Q: What is the target, and where does this 78-residue minibinder sit on it?

Target sequence: MKKVIIDFDCTINVRGCDLDDAFACLYLLSSKDVDVKMITTSFGNSNEDKVYESSKKMIEDLNIDVPLYKGGIFSLEAATHMRDLVNTEDDIIILSLGSTTNTQRALTLGMDPTRVKSLVLMGGITSELQFKGRVMNELNFSIDHLSTNYVFSKIKNINIITGNNCMAHRYLVPENPKYKSSYMNYMKDSLIRWTEEFDIIYQERKLVLWDALAALYITNPEFFEDKKRSIELKENMARGFLKEGNDAIVNLPELVTDIDAMEYIINVIEEGGR

Starting binder: MTEEEVKETIEKILKYVKEKNGNKFTEKRLKYIAYYGFIEYYNYGSDDKELEKFIDKFVEELADNDKDLIDILVEIFD

Predicted structure:
Amino acid sequence: MKKVIIDFDCTINVRGCDLDDAFACLYLLSSKDVDVKMITTSFGNSNEDKVYESSKKMIEDLNIDVPLYKGGIFSLEAATHMRDLVNTEDDIIILSLGSTTNTQRALTLGMDPTRVKSLVLMGGITSELQFKGRVMNELNFSIDHLSTNYVFSKIKNINIITGNNCMAHRYLVPENPKYKSSYMNYMKDSLIRWTEEFDIIYQERKLVLWDALAALYITNPEFFEDKKRSIELKENMARGFLKEGNDAIVNLPELVTDIDAMEYIINVIEEGGR
Amino acid sequence: MTEEEVKETIEKILKYVKEKNGNKFTEKRLKYIAYYGFIEYYNYGSDDKELEKFIDKFVEELADNDKDLIDILVEIFD
């Protein structure tokens, strides 16, 4: 049983924003071997107030029975609860899908970094992200890069699903999907819209699974090949750039399975999201 | 943005923050306001009026918030 804090910048109900946080969250909630202990909100895809309101709406609409705590620049509620859980329960995994601000706050408030079983993050780049002539910006590490450097200087077991490793894999969504679970039906229109927006921008009708791949690393690390890297924690982080250096050692798992990750994740949600 | 452009933009925001609030806060605290003002301005596409509103909110929070928030912000800039 894997015990997880989901720290995310979910914007499923915010126009113009991605749904990947919601997809990762609902996947973990549907996984038999995962105990989601709490959900904390940060910022990134939108500001902290909009992220919190979007997340609260999803939790209420789906009757999710997991505590939700607000975080971000000003609110210490999320960080306080993160600290308390990590300091009192063994084997807590932190899944970081937005800015690293809440984890930085929790560490400064006294969260013991040696008690974090694993910090699993979606973010960072190892080279400029490009697709069909368009540069894609990294956000999760760069938006609060001083917090990112602080977190990486304190926590040892760091696993980063990089933007480059996510972008290497794109997945079809069926054109007329029929879902039985409330979770997939809740996301259905947003999933279609997300696919259409990617097609408009990049002229390829597929999705990149960003946050959901980080969730998949928690449930199925055997789908990935681990790859350690020693990195610099300097001004490089203002772009989320994981420059080789001597300040921290991180793991950059690469997805190596032949299994269709989109289909796998959807099937888990359909079977578990009753 | 390049790393240099990020630094230059934050310095411009810091200059603005100092002109309006320079006698209310220490240099370190003015830097916190400029750092998070940059996030609001650049990453969310805020215009100058929205940036001023955000800065006013931050100034209010630092004036009225408990010591814990201030101590946390000091840590990431040291």
């Amino acid at each position: 049983m894997k015990k997880v804090i989901i720290d995310f910048d979910c914007t499923i109900n915010v126009r113009g924003c991605d749904l990947d946080d919601a997809f990762a969250c609902l996947y973990l909630l549907s996984s038999k071997d995962v105990d989601v202990k709490m959900i904390t909100t940060s910022f990134g895809n939108s500001n902290e107030d909009k992220v919190y309101e979007s997340s609260k709406k999803m939790i209420e609409d789906l009757n999710i029975d997991v505590p939700l705590y607000k975080g971000g620049i000003f609110s210490l509620e999320a960080a306080t609860h993160m600290r308390d859980l990590v300091n009192t329960e063994d084997d807590i995994i932190i899944l970081s899908l937005g800015s690293t601000t809440n984890t930085q706050r929790a560490l400064t408030l006294g969260m013991d970094p040696t008690r974090v079983k694993s910090l699993v993050l979606m973010g960072g780049i190892t080279s400029e992200l490009q697709f069909k002539g368009r540069v894609m910006n990294e956000l999760n590490f760069s938006i609060d890069h001083l917090s990112t450097n602080y977190v990486f200087s304190k926590i040892k077991n760091i696993n980063i699903i990089t933007g480059n490793n996510c972008m290497a894999h794109r997945y079809l969504v069926p054109e007329n999907p029929k879902y039985k679970s409330s979770y997939m039906n809740y996301m259905k229109d947003s999933l279609i819209r997300w696919t259409e927006e990617f097609d408009i921008i990049y002229q390829e009708r597929k999705l990149v699974l960003w946050d959901a791949l980080a969730a998949l690393y928690i449930t199925n690390p055997e789908f990935f090949e681990d790859k350690k890297r020693s990195i610099e924690l300097k001004e490089n982080m203002a772009r989320g750039f994981l420059k080789e250096g001597n300040d921290a050692i991180v793991n950059l798992p690469e997805l190596v399975t032949d299994i269709d990750a989109m289909e796998y994740i959807i099937n888990v949600i359909e079977e578990g999201g009753r | 943005m390049t790393e240099e452009e990020v630094k230059e933009t934050i310095e411009k925001i810091l200059k603005y923050v100092k002109e309006k609030n320079g006698n209310k806060f220490t240099e370190k605290r003015l830097k916190y306001i400029a750092y998070y003002g940059f996030i609001e301005y650049y990453n969310y596409g805020s215009d100058d009026k929205e940036l001023e509103k955000f800065i006013d909110k931050f100034v209010e929070e630092l004036a009225d918030n408990d010591k814990d928030l201030i101590d946390i912000l000091v840590e990431i800039f040291d």

A: The target is an inosine/uridine-preferring nucleoside hydrolase domain-containing protein from Tissierellia. Its site combines hydrophobic residues, including I73, F74, L76, I143 and L146, with charged ones such as D49, R105 and D144. All structures and binding effects here are computational predictions, not measurements. Each trial changes the template, meaning the best binder so far.

Q: The first trial is I72K, in helix 4, where the isoleucine packs against the target's L76, R105, T108 and L109. What happens?

A: The predicted effect is strongly positive, and this becomes the template. Lysine only grazes T108, while binder I39 gains contact with target D144, and binder L73 with target R105. The helix may settle better with a flexible, polar residue here, though the contacts alone don't explain so large a gain.

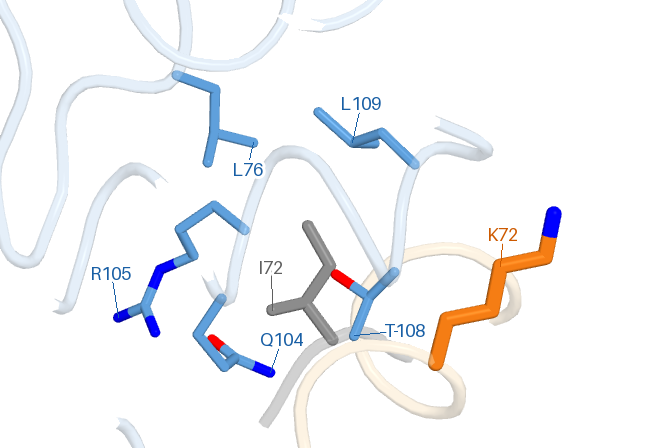
I72K beside target L76, R105, T108 and L109, with the old side chain gray, the new one orange and the target's residues blue. Here and below, any dashes link polar atoms that lie close in one sampled model; the description keeps to bonds found in a majority of the models.

Q: What about N43A with E75K? N43, in helix 2, rests on target I143, and E75, in helix 4, hydrogen-bonds to target Y150.

A: The pair is predicted to weaken binding greatly. No reliable binding arrangement emerges. Either the shortened side chain or the reversed charge could be responsible.

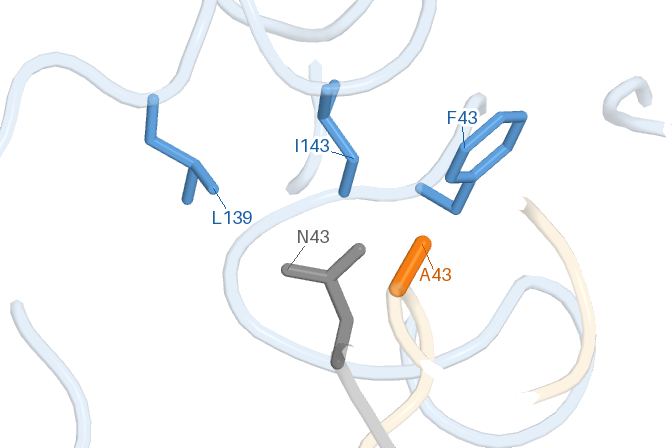
N43A, overlaid on the template's pose, near target F43, L139 and I143.

Q: Next come Y36H and L73I. Y36, in helix 2, packs on target I73 and D144 and hydrogen-bonds to R105 and D144. Binder L73, in helix 4, touches target R105.

A: This is a much poorer predicted binder, with no dependable placement on the target. Histidine may be too short to bridge the two charged residues, but L73I could also contribute.

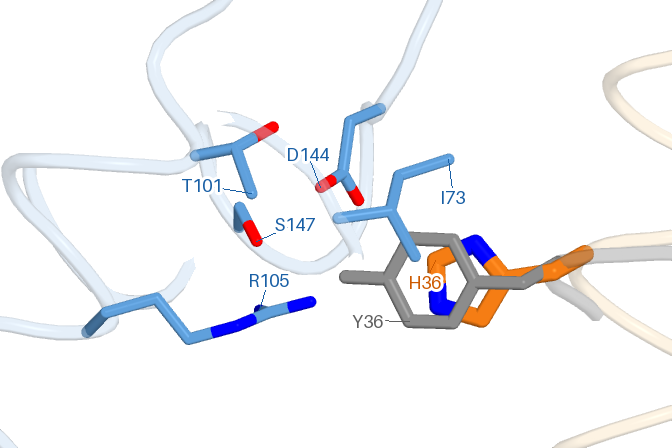
Y36H with target I73, R105 and D144.

Q: And K57R with L69I? K57, in helix 3, lies against target F74, and L69, in helix 4, against target L76 and L109.

A: The variant is expected to be a stronger binder, and both changes enter the template. R57 keeps F74 and adds a salt bridge to target D49, while I69 retains only L109. Binder F54 also reaches target I73. Arginine's broad charged group plausibly suits an acid beside an aromatic ring, though neither change is tested alone.

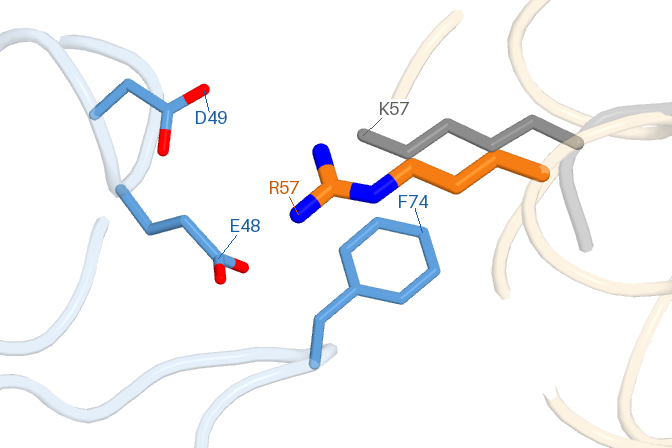
K57R with target E48, D49 and F74.

Q: How does L73V fare, now that the leucine touches target L76 as well as R105?

A: It is predicted to be deleterious. Valine keeps R105 but loses L76, suggesting that the position needs leucine's longer hydrophobic reach.

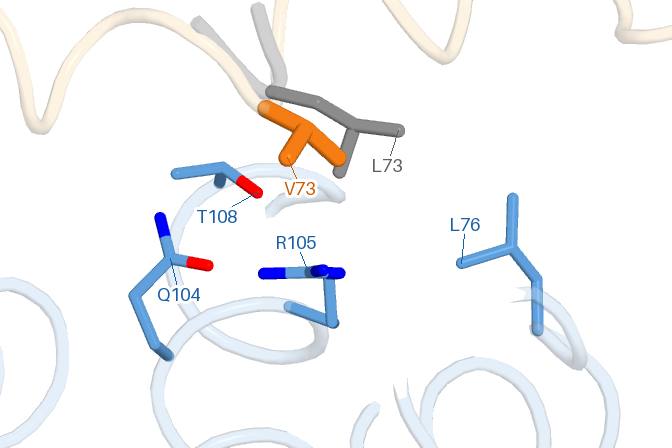
L73V with target L76, Q104, R105 and T108.

Q: What does I39L do in helix 2, where the isoleucine meets target I143 and D144?

A: The predicted effect is strongly negative. Leucine touches the same partners, while binder R57 ends up near the like-charged target K70 and binder E3 loses target R239. Isoleucine's branching may matter for seating the helix, but the local contacts show no clear cause.

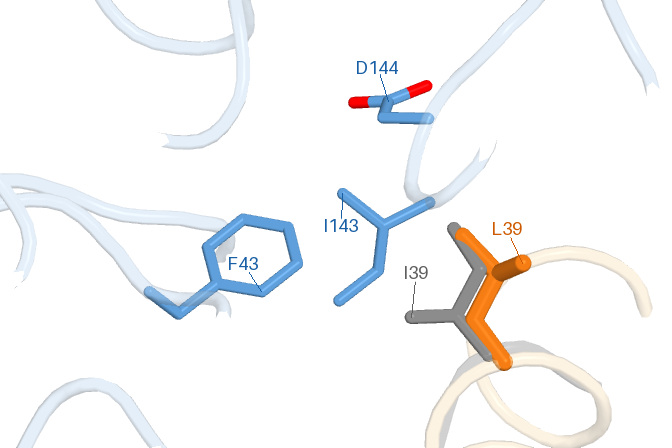
I39L with target F43, I143 and D144.

Q: Suppose Y36S is combined with N43V, replacing the tyrosine that bonds to target R105 and D144 and the asparagine on target I143?

A: A far weaker binder is expected. It finds no convincing position on the target. Serine probably cannot span the distance tyrosine covers, though the valine may share the blame.

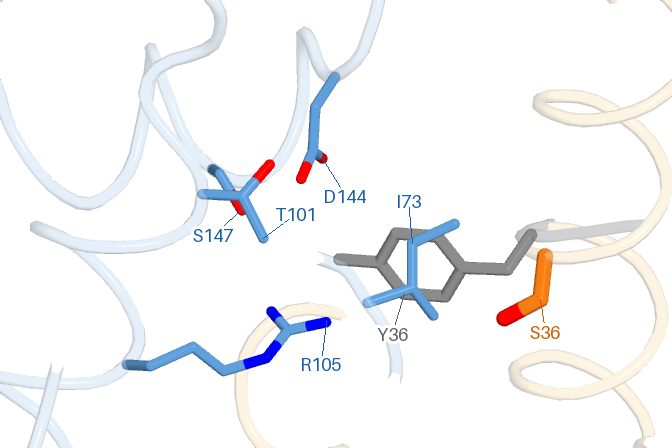
Y36S with target I73, T101, R105, D144 and S147.

Q: And Y36S with N65L, which changes that same tyrosine and a loop residue lacking any steady target contact?

A: This is a poorer predicted binder. S36 loses both hydrogen bonds and just brushes target I73, and binder I39 shifts from target I143 toward F43 and I73. L65 picks up target L76, which may partly offset the missing tyrosine.

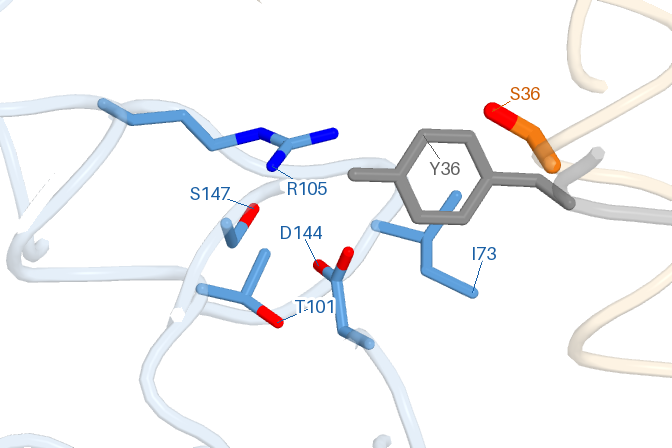
Y36S with target I73, R105 and D144.

Q: E40, in helix 2, has no lasting contact with the target. What follows from E40A?

A: It is predicted to be highly deleterious. Alanine makes no steady contact either, and binder I39 gains target F43. The contacts leave this unexplained, though the glutamate might support the binder's fold or charge balance.

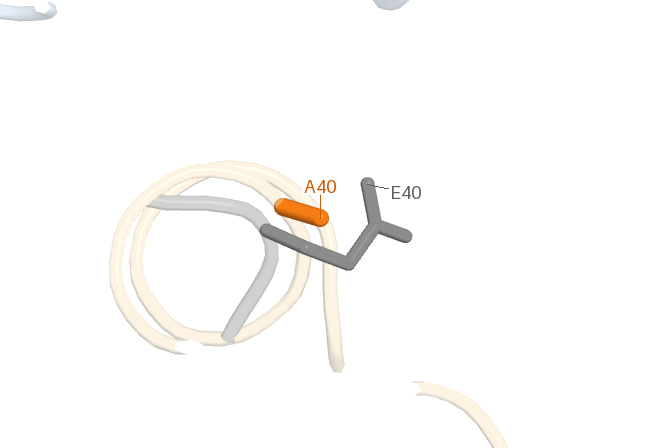
E40A, with no target residue close enough to be drawn.

Q: What of F77R, at the end of helix 4, where the ring packs on target L146?

A: The change is predicted to weaken binding sharply. Arginine still touches L146, but binder Y32 loses its hydrogen bond to target R105, and binder E3 leaves target E235 and R239. A charged side chain probably makes a poor cover for leucine and may shift the whole binder.

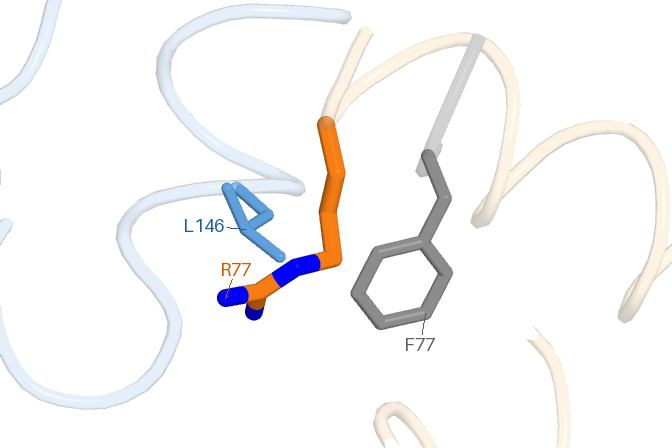
F77R beside target L146.

Q: Another trial joins E3D to Y36S. E3, in helix 1, packs on target E235 and R239, and Y36 bridges target R105 and D144.

A: The predicted effect is large and negative. D3 only skims target E235, A238 and R239, S36 barely reaches target I73, and binder I39 loses target I143. Both side chains are probably too short, and the cost of E3D itself is unresolved.

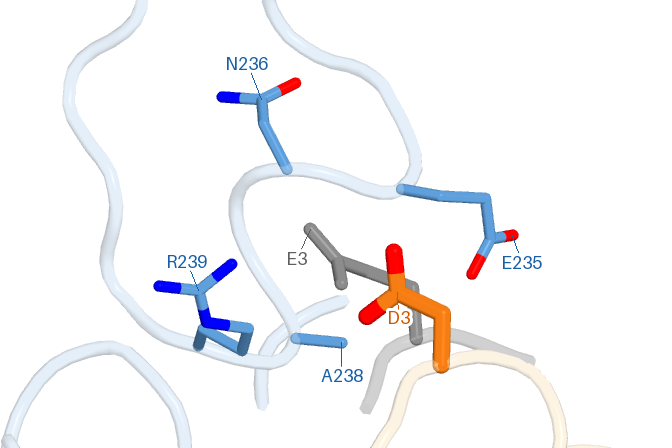
E3D with target E235, N236, A238 and R239.

Q: How about E61V and E75Y? E61, in helix 3, leans on target F74, while E75 now only grazes target T108 and Y150.

A: This variant is expected to be a much weaker binder. V61 keeps F74, Y75 finds no steady partner, and binder R57 approaches target K70. Removing two acids may worsen repulsion between positive charges, and valine is also less suited to a helix.

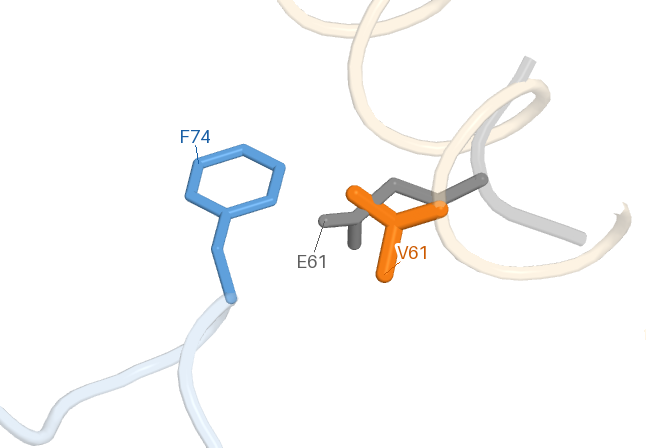
E61V beside target F74.

Q: And N43V with E52I? N43 touches target I143, whereas E52, in helix 3, has no regular target partner.

A: Together they are predicted to be very deleterious. V43 still meets I143 and I52 stays clear of the target, but binder I39 loses target D144 and binder R57 nears target K70. Two beta-branched residues may strain their helices, although the cause is uncertain.

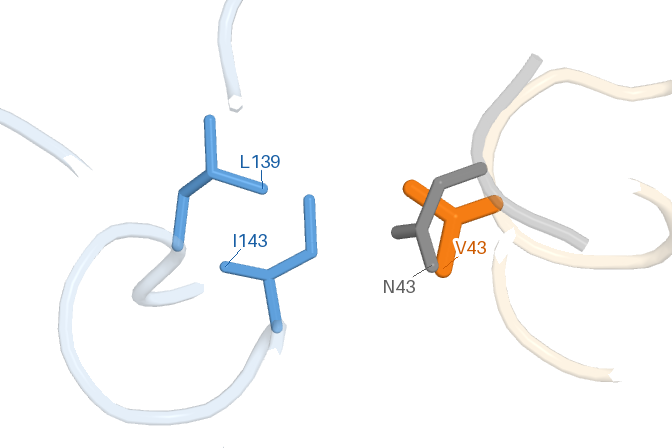
N43V with target L139 and I143.

Q: What if L73V comes with Y42K? L73 packs on target L76 and R105, and Y42, in helix 2, makes no steady target contact.

A: The pair is predicted to weaken binding. K42 gains no partner, V73 again loses L76, and binder F54 leaves target I73 and F74. Since L73V alone is also unfavorable, it could account for the decline.

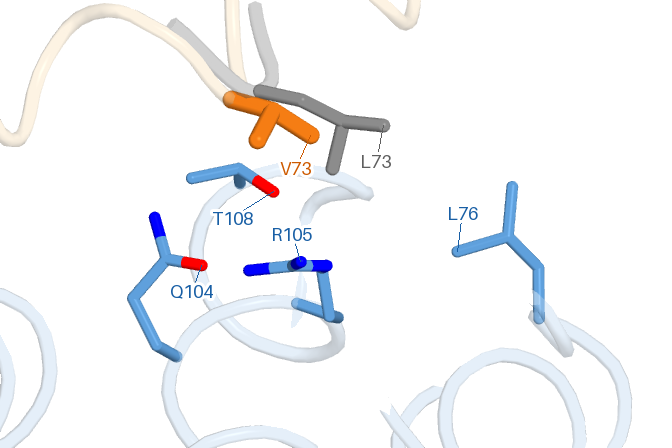
L73V with target L76, Q104, R105 and T108.

Q: What does L73Q make of that leucine's place against target L76 and R105?

A: It is a far poorer predicted binder. Glutamine keeps R105 but, like valine, loses L76. Its length is evidently not enough, and a polar amide probably fits this pocket worse than a small hydrophobic group does.

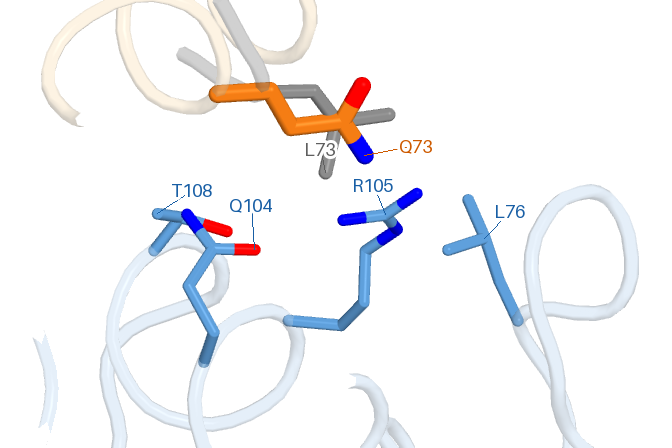
L73Q with target L76, Q104, R105 and T108.

Q: Which design is best overall?

A: The template carrying I72K, K57R and L69I, which is a far better predicted binder than the start and has a confidently modelled interface.

Final binder: MTEEEVKETIEKILKYVKEKNGNKFTEKRLKYIAYYGFIEYYNYGSDDKELEKFIDRFVEELADNDKDIIDKLVEIFD

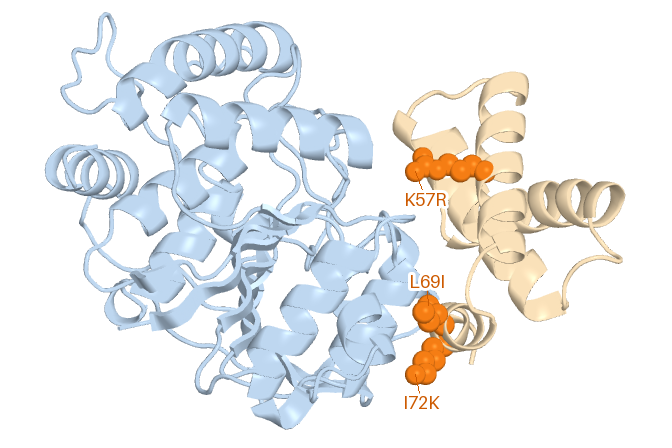
The final complex, with the target pale blue, the binder pale orange and side chains that differ from the start as orange spheres.

Q: So what does this target want from a binder?

A: The predictions favor tyrosine at binder position 36, bridging target R105 and D144, and isoleucine at 39, against target I143. Binder Y35 and Y44 add hydrogen bonds, several to the target's backbone, but are never varied. Binder F54, F58 and E61 surround target F74, joined by R57, which also pairs with target D49 and arrives together with I69. In helix 4, the predictions favor lysine over isoleucine at 72, leucine at 73 to reach target L76, and phenylalanine at 77 on target L146.

They disfavor a shorter or polar residue at 73, arginine at 77, leucine at 39 and alanine in place of E40, even though that glutamate has no steady target contact. Replacing Y36, N43 or E75 also looks risky, although that evidence comes only from paired changes.